Target sequence, a DUF3795 domain-containing protein from Dehalococcoides: MANEGSRFQKEYPCIALCGLECYACPRYHTSGSSRCPGCAGKDFAEKHPSCGIISCAFKHGKPESCGLCPEIDTCSRISRLKAVTKDLPGYPSYQTRINNLSKIKENGFEAFLDTCLRKESLLKTLLGKYNDGRKKAFYCRAVQLLPLTDLENLLDENSKKRYKSVEDAALAVSNSLKELANKLGIEVC

Starting sequence, a 64-residue minibinder: MTKTELVKKVAKQLGIKGFKADNIKGLRKFQWIVAFNAELVGEETVADKIIEVADELIKEIKAQ

Here is the predicted structure of the unmutated complex.
């Protein structure tokens, strides 16, 4: 039985071909065997509906990102992503994708990857230390949308505090993230 | 309550129209909606268990 997903596996599924931040998706952080591995990750086809962009990438040199594709400036598949103008509650933001691809095109994949891996580490901390079981989607969206340095500073400051319970910690940290978002004019949802 | 009855109940709670518990594509879409709306079905651990039930139904369909 041929596994089409194993024949095309991205090195960093945490960043989708289309620019979506898979590391900030609640499905990527689902516990258990049904966890999404990220774009073109191991066993992706068993966990996720098929994607035309993955099929395109498989046939066209298997780039790690569409931001590295020579045809990106004329690509109709990528230009159609601009039609998404609103985010849905609980979902990752889809509005970041075009800007992410531009950053990858202009500054290279490795610089964007470094930011994403650092954000993923911060998200794991939020989910492991500051989640009362009801904040996964919010933390995912906050990490996705807020600047890395501000997130690092916020979590470093909070690591010096002691809380009586995870519920108190989750309330304090989520409120701090909301205040940061408001100060920056960023709607996290 | 059967696996089928559970996923149908949750699909109704989430407002999923035309849900069919014997359809693999429908069950996969259901899992994604549950994951993105965990707070509406309870909390994250409950949502994860519901997702696993859908995985079991998918396995049963594939075994037919």
């Amino acid at each position: 039985m041929a596994n089409e997903g194993s024949r095309f596996q991205k090195e960093y599924p945490c960043i989708a071909l289309c620019g979506l931040e898979c590391y900030a998706c609640p499905r990527y952080h689902t516990s258990g065997s049904s966890r999404c591995p990220g774009c073109a990750g191991k066993d992706f086809a068993e966990k996720h509906p098929s994607c035309g962009i993955i099929s395109c990438a498989f046939k066209h040199g298997k780039p790690e990102s569409c931001g590295l594709c020579p045809e990106i400036d004329t690509c109709s598949r990528i230009s159609r992503l601009k039609a998404v103008t609103k985010d849905l509650p609980g979902y990752p933001s889809y509005q970041t994708r075009i800007n992410n691809l531009s950053k990858i095109k202009e500054n290279g994949f490795e610089a964007f990857l470094d930011t994403c891996l650092r954000k993923e580490s911060l998200l794991k901390t939020l989910l492991g230390k500051y989640n009362d079981g009801r904040k996964k989607a919010f933390y995912c969206r906050a990490v996705q949308l807020l600047p890395l340095t501000d997130l690092e500073n916020l979590l470093d400051e909070n690591s010096k505090k002691r809380y009586k319970s995870v519920e108190d910690a989750a309330l304090a940290v989520s409120n701090s993230l909301k205040e940061l978002a408001n100060k920056l004019g960023i709607e996290v949802c | 309550m059967t696996k089928t009855e559970l996923v149908k109940k949750v699909a109704k709670q989430l407002g999923i129209k035309g849900f069919k518990a014997d359809n693999i594509k429908g069950l996969r879409k259901f899992q994604w909606i549950v994951a993105f709306n965990a707070e509406l079905v309870g909390e994250e651990t409950v949502a994860d268990k519901i997702i696993e039930v859908a995985d079991e139904l998918i396995k049963e369909i594939k075994a037919q």

The target site combines helical residues, including P26, R27, E46 and K47, with loops around S31, P49, G90 and G133. The binder meets it mainly through helices 2 and 3. All structures and binding effects described here are computed, not measured. Each mutant is made from, and compared with, the current lead, initially the starting design.

## Mutant 1

What does E to S at position 44, in binder helix 3, do?

Prediction: The mutant is predicted to bind worse. Binder E44 hydrogen-bonds to target N131 and the backbone from G133 to K136. Serine, short and neutral, probably cannot replace that network, though no reliable pose emerges.

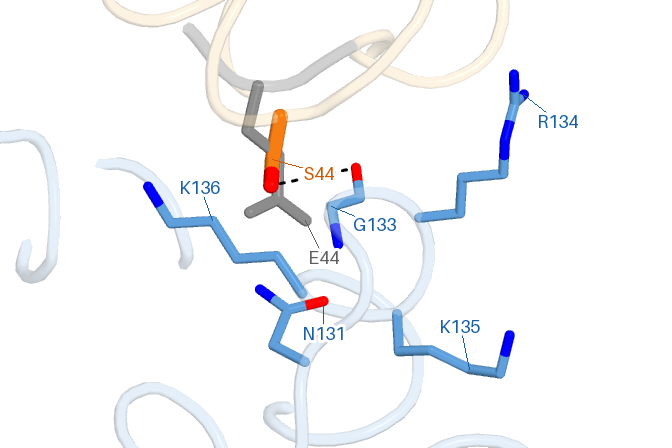
E to S at position 44, with the old side chain gray, the new one orange, and target N131 and G133 to K136 blue. Only one of the repeated predictions is pictured each time, with dashes for its possible hydrogen bonds; some don't hold up in repeat predictions, and the text doesn't count them.

## Mutant 2

How do D to N at position 48 and I to N at position 51 fare?

Prediction: Predicted binding is reduced. On binder helix 3, D48 hydrogen-bonds to target S31 and I51 rests against target T30. The edits remove a charge and a hydrophobic side chain, but the mutant's placement is uncertain and neither edit is isolated.

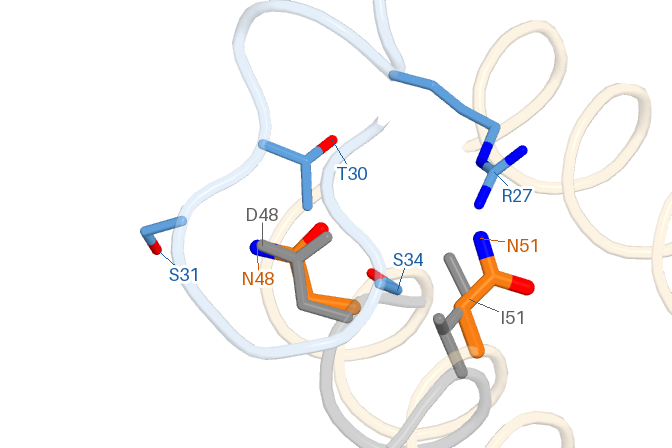
D to N at position 48 and I to N at position 51, near target T30 and S31.

## Mutant 3

What follows from E to G at position 44?

Prediction: It comes out far behind in the prediction, with no dependable pose. Glycine offers the target's G133 loop no side chain and may also loosen binder helix 3.

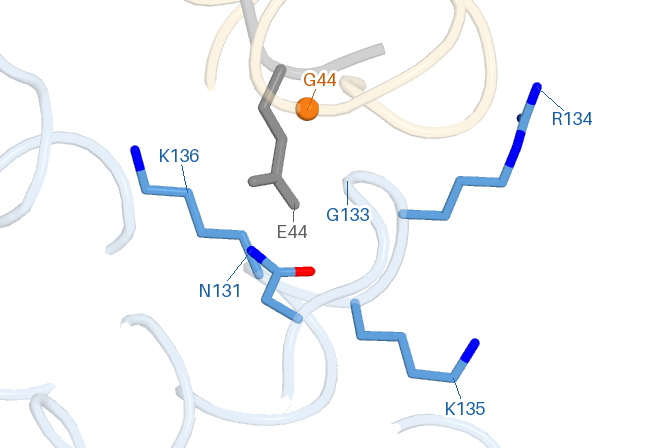
E to G at position 44, beside target N131 and G133 to K136.

## Mutant 4

What about Q to K at position 31 with I to E at position 51?

Prediction: The pair is predicted to diminish binding. Binder Q31, in helix 2, grazes target R27, which might repel lysine. Glutamate puts a charge where isoleucine meets target T30. Without a trustworthy pose, either explanation remains possible.

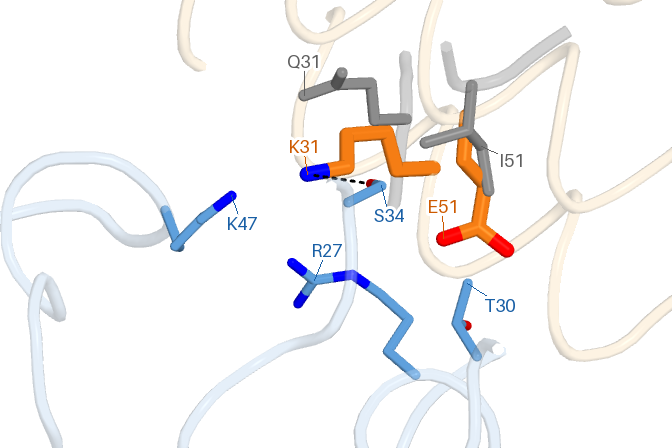
Q to K at position 31 and I to E at position 51, near target R27 and T30.

## Mutant 5

How does E to R at position 44 fare?

Prediction: Predicted binding is greatly reduced, and the binder cannot be placed reliably. The target backbone around K135 probably offers NH groups, which suit glutamate's carboxylate but not arginine, itself a hydrogen-bond donor. Nearby positive charges may add repulsion.

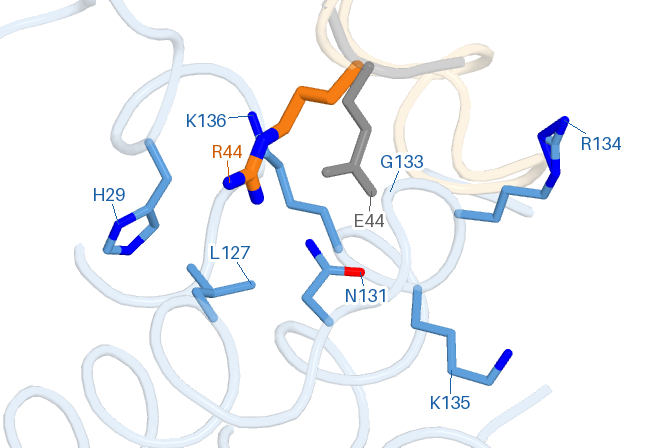
E to R at position 44, overlaid on the current lead's pose, near target N131 and G133 to K136.

## Mutant 6

What do D to P at position 48 and I to E at position 51 do?

Prediction: This mutant is predicted to bind far worse. Both side chains facing target S31 and T30 are replaced, and the new contacts are uncertain. Proline may distort binder helix 3, although its effect is not isolated.

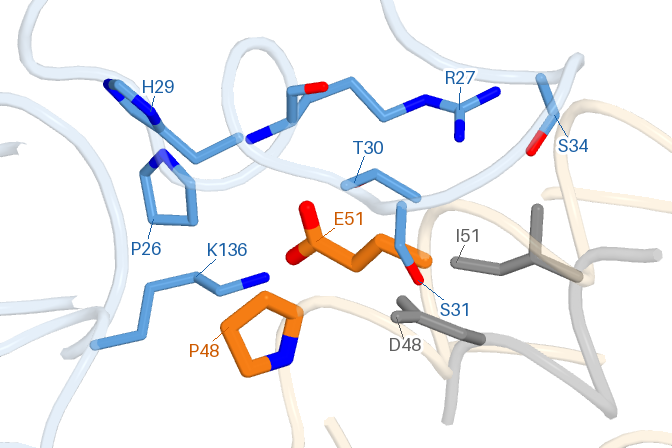
D to P at position 48 and I to E at position 51, overlaid on the current lead's pose, near target T30 and S31.

## Mutant 7

What follows from W to F at position 32, in binder helix 2?

Prediction: Predicted binding is greatly improved, and this becomes the current lead. Phenylalanine keeps tryptophan's packing against target R27, C36, H48 and P49, while losing its hydrogen bond to the target K47 backbone. The smaller ring presumably fits well enough to outweigh that loss.

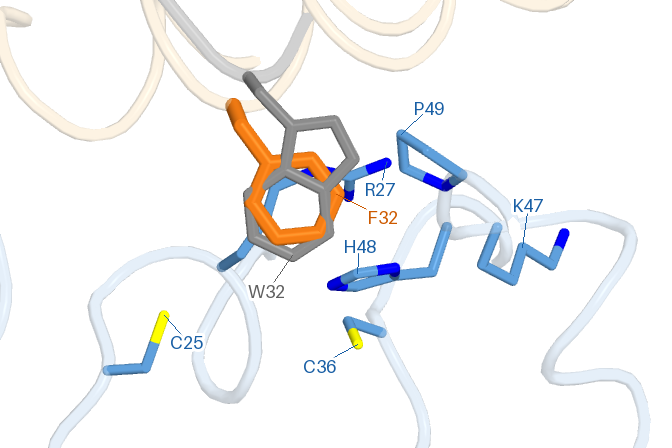
W to F at position 32, among target R27, C36, H48 and P49.

## Mutant 8

What about F to S at position 32 with D to L at position 48?

Prediction: The pair falls far behind in the prediction and yields no convincing pose. Serine probably leaves the ring's pocket by target H48 underfilled, while leucine's side chain cannot hydrogen-bond to target S31. This mutant alone cannot separate the two effects.

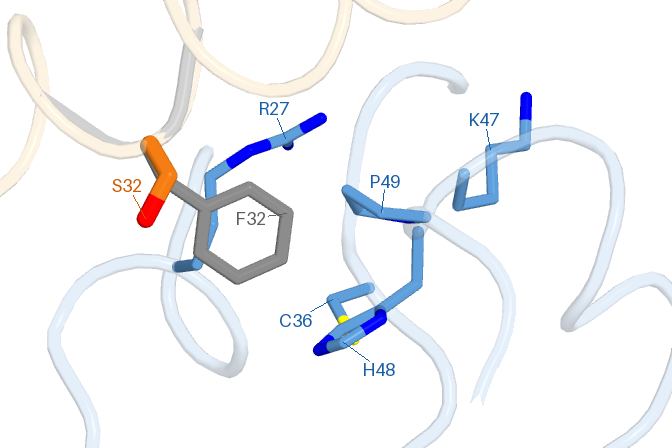
F to S at position 32, overlaid on the current lead's pose, near target R27, C36 and H48.

## Mutant 9

How do F to H at position 32 and E to D at position 44 fare?

Prediction: Predicted binding is essentially unchanged, so the current lead stays. Histidine still meets target R27 but trades the other ring contacts for target G90 and Y91, hydrogen-bonding to the G90 backbone. Aspartate keeps most of glutamate's contacts, losing hydrogen bonds to the target R134 and K135 backbones. Retaining a ring and a carboxylate may suffice, or opposing effects may cancel.

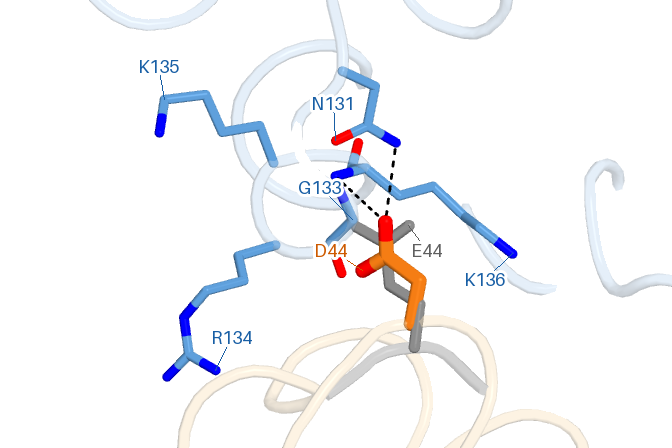
E to D at position 44, beside target N131 and G133 to K136.

## Mutant 10

What does E to L at position 43, in a binder loop, do?

Prediction: The edit is predicted to diminish binding sharply. Binder E43 only brushes target D132, G133 and R134, and the mutant has no reliable pose, so the contacts do not explain the drop.

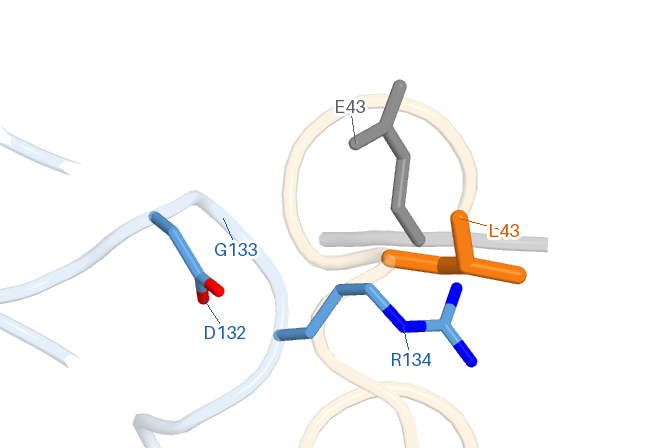
E to L at position 43, overlaid on the current lead's pose, near target D132 to R134.

## Mutant 11

What follows from F to I at position 32?

Prediction: It is predicted to bind far worse, and its placement is doubtful. Isoleucine is hydrophobic but branched, suggesting that the pocket between target R27, C36, H48 and P49 prefers a flat ring.

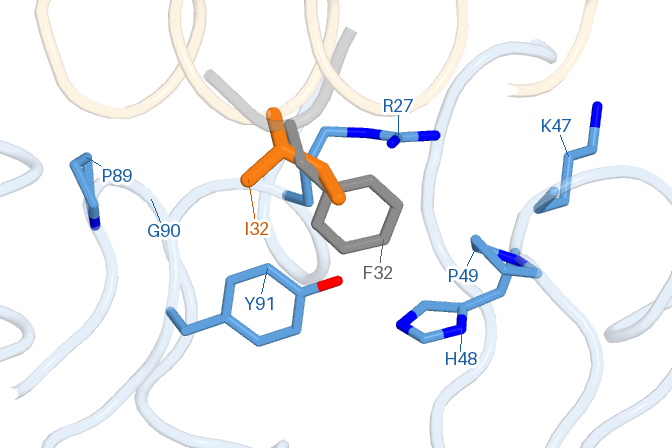
F to I at position 32, near target R27, H48 and P49.

## Mutant 12

What about K to R at position 25 with E to N at position 43?

Prediction: The pair comes out ahead in the prediction and becomes the current lead. In binder helix 2, K25 has no lasting target contact, whereas arginine lies against target P49. Binder N43 only skims target G133 and R134, and binder A35 gains contact with target P26. The added packing may help, but neither edit can be credited alone.

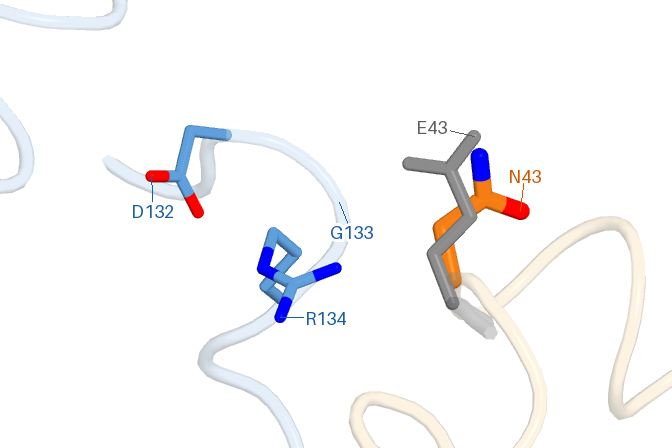
E to N at position 43, beside target D132 to R134.

## Mutant 13

How does R to E at position 28, in binder helix 2, fare?

Prediction: Predicted binding is sharply reduced. Arginine hydrogen-bonds to the target E46 backbone and lies along target E46 to P49. Glutamate keeps only the contact with target H48, probably because it is shorter and cannot donate that bond. Binder D55 also loses its hydrogen bond to target S34, and a new one from binder K62 to target E46 apparently cannot compensate.

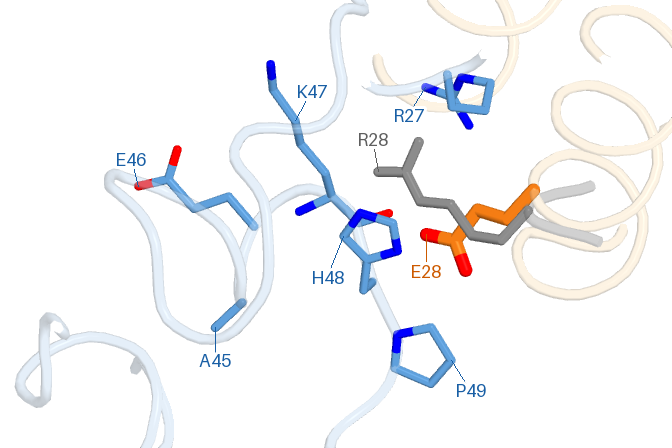
R to E at position 28, alongside target E46 to P49.

## Mutant 14

What does F to G at position 36, in binder helix 2, do?

Prediction: The edit is predicted to boost binding and joins the current lead. Phenylalanine presses against target P26, G90, Y91 and P92, while glycine hardly reaches target P26, G90 and A137. The contacts do not explain the gain, though removing bulk might relieve crowding.

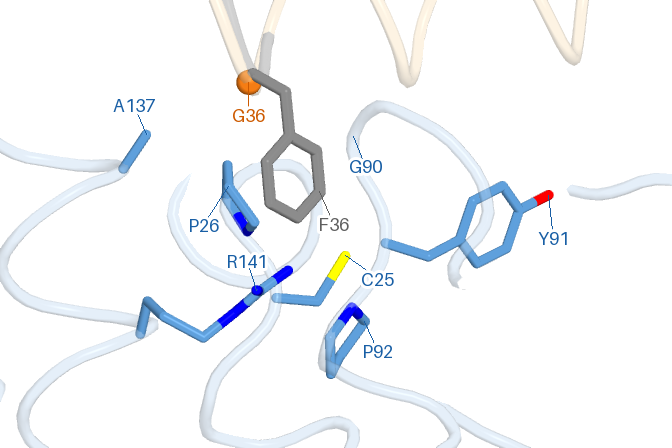
F to G at position 36, near target P26, G90, Y91 and P92.

## Mutant 15

What follows from D to Y at position 48?

Prediction: The mutant comes out behind in the prediction. Aspartate hydrogen-bonds to both the side chain and backbone of target S31. Tyrosine keeps the backbone bond and leans on target T30 and S31, but its large ring may fit awkwardly.

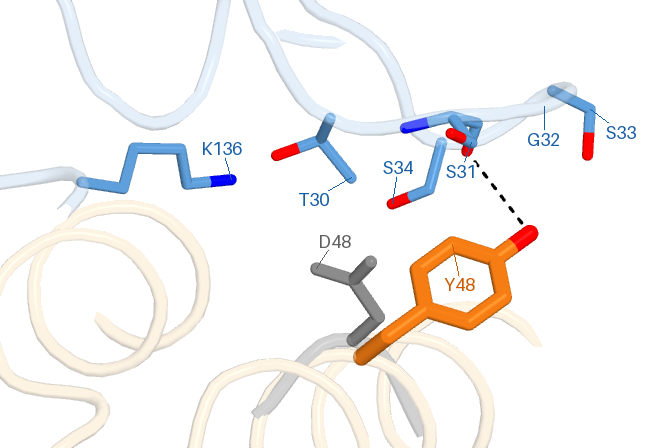
D to Y at position 48, beside target T30 to S34.

## Mutant 16

How does D to L at position 48 fare alone?

Prediction: Predicted binding is about the same, and the current lead stays. Leucine gives up the hydrogen bonds and merely grazes target T30 and S31, while binder R25 gains a hydrogen bond to target S50. The S31 bonds thus seem replaceable, which suggests that serine drives the loss in mutant 8.

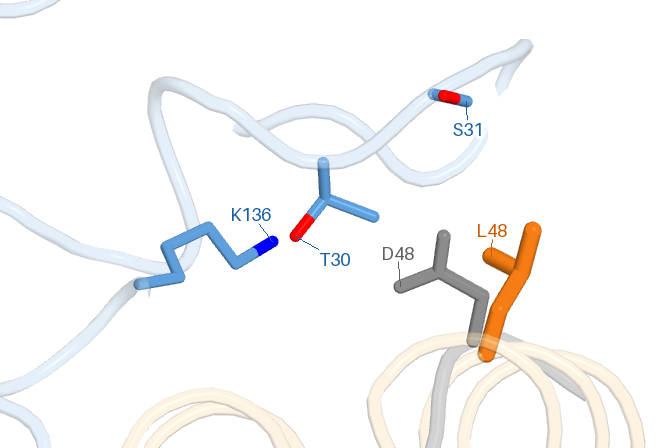
D to L at position 48, near target T30, S31 and K136.

## What the predictions favor

The best design combines K to R at position 25, W to F at position 32, F to G at position 36 and E to N at position 43. It is predicted to bind far better than the start, with a confidently modelled interface.

Final sequence: MTKTELVKKVAKQLGIKGFKADNIRGLRKFQFIVAGNAELVGNETVADKIIEVADELIKEIKAQ

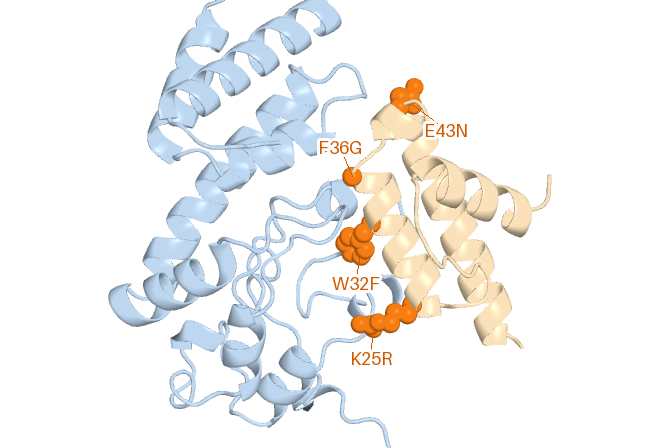
The final complex, with the target pale blue, the binder pale orange, and side chains that differ from the start as orange spheres.

The predictions favor three binder anchors: arginine at 28 along target E46 to P49, a compact aromatic ring at 32 against target R27, C36 and H48, and a carboxylate at 44 for the target's N131 to K136 segment. They also prefer glycine to phenylalanine at 36, and favor arginine at 25 paired with asparagine at 43. Position 48 accepts aspartate or leucine. Isoleucine at 51 seems worth keeping, though its replacements appear only in paired edits.

They disfavor glutamate at 28, non-aromatic residues at 32, leucine at 43, serine, glycine or arginine at 44, and tyrosine or probably proline at 48.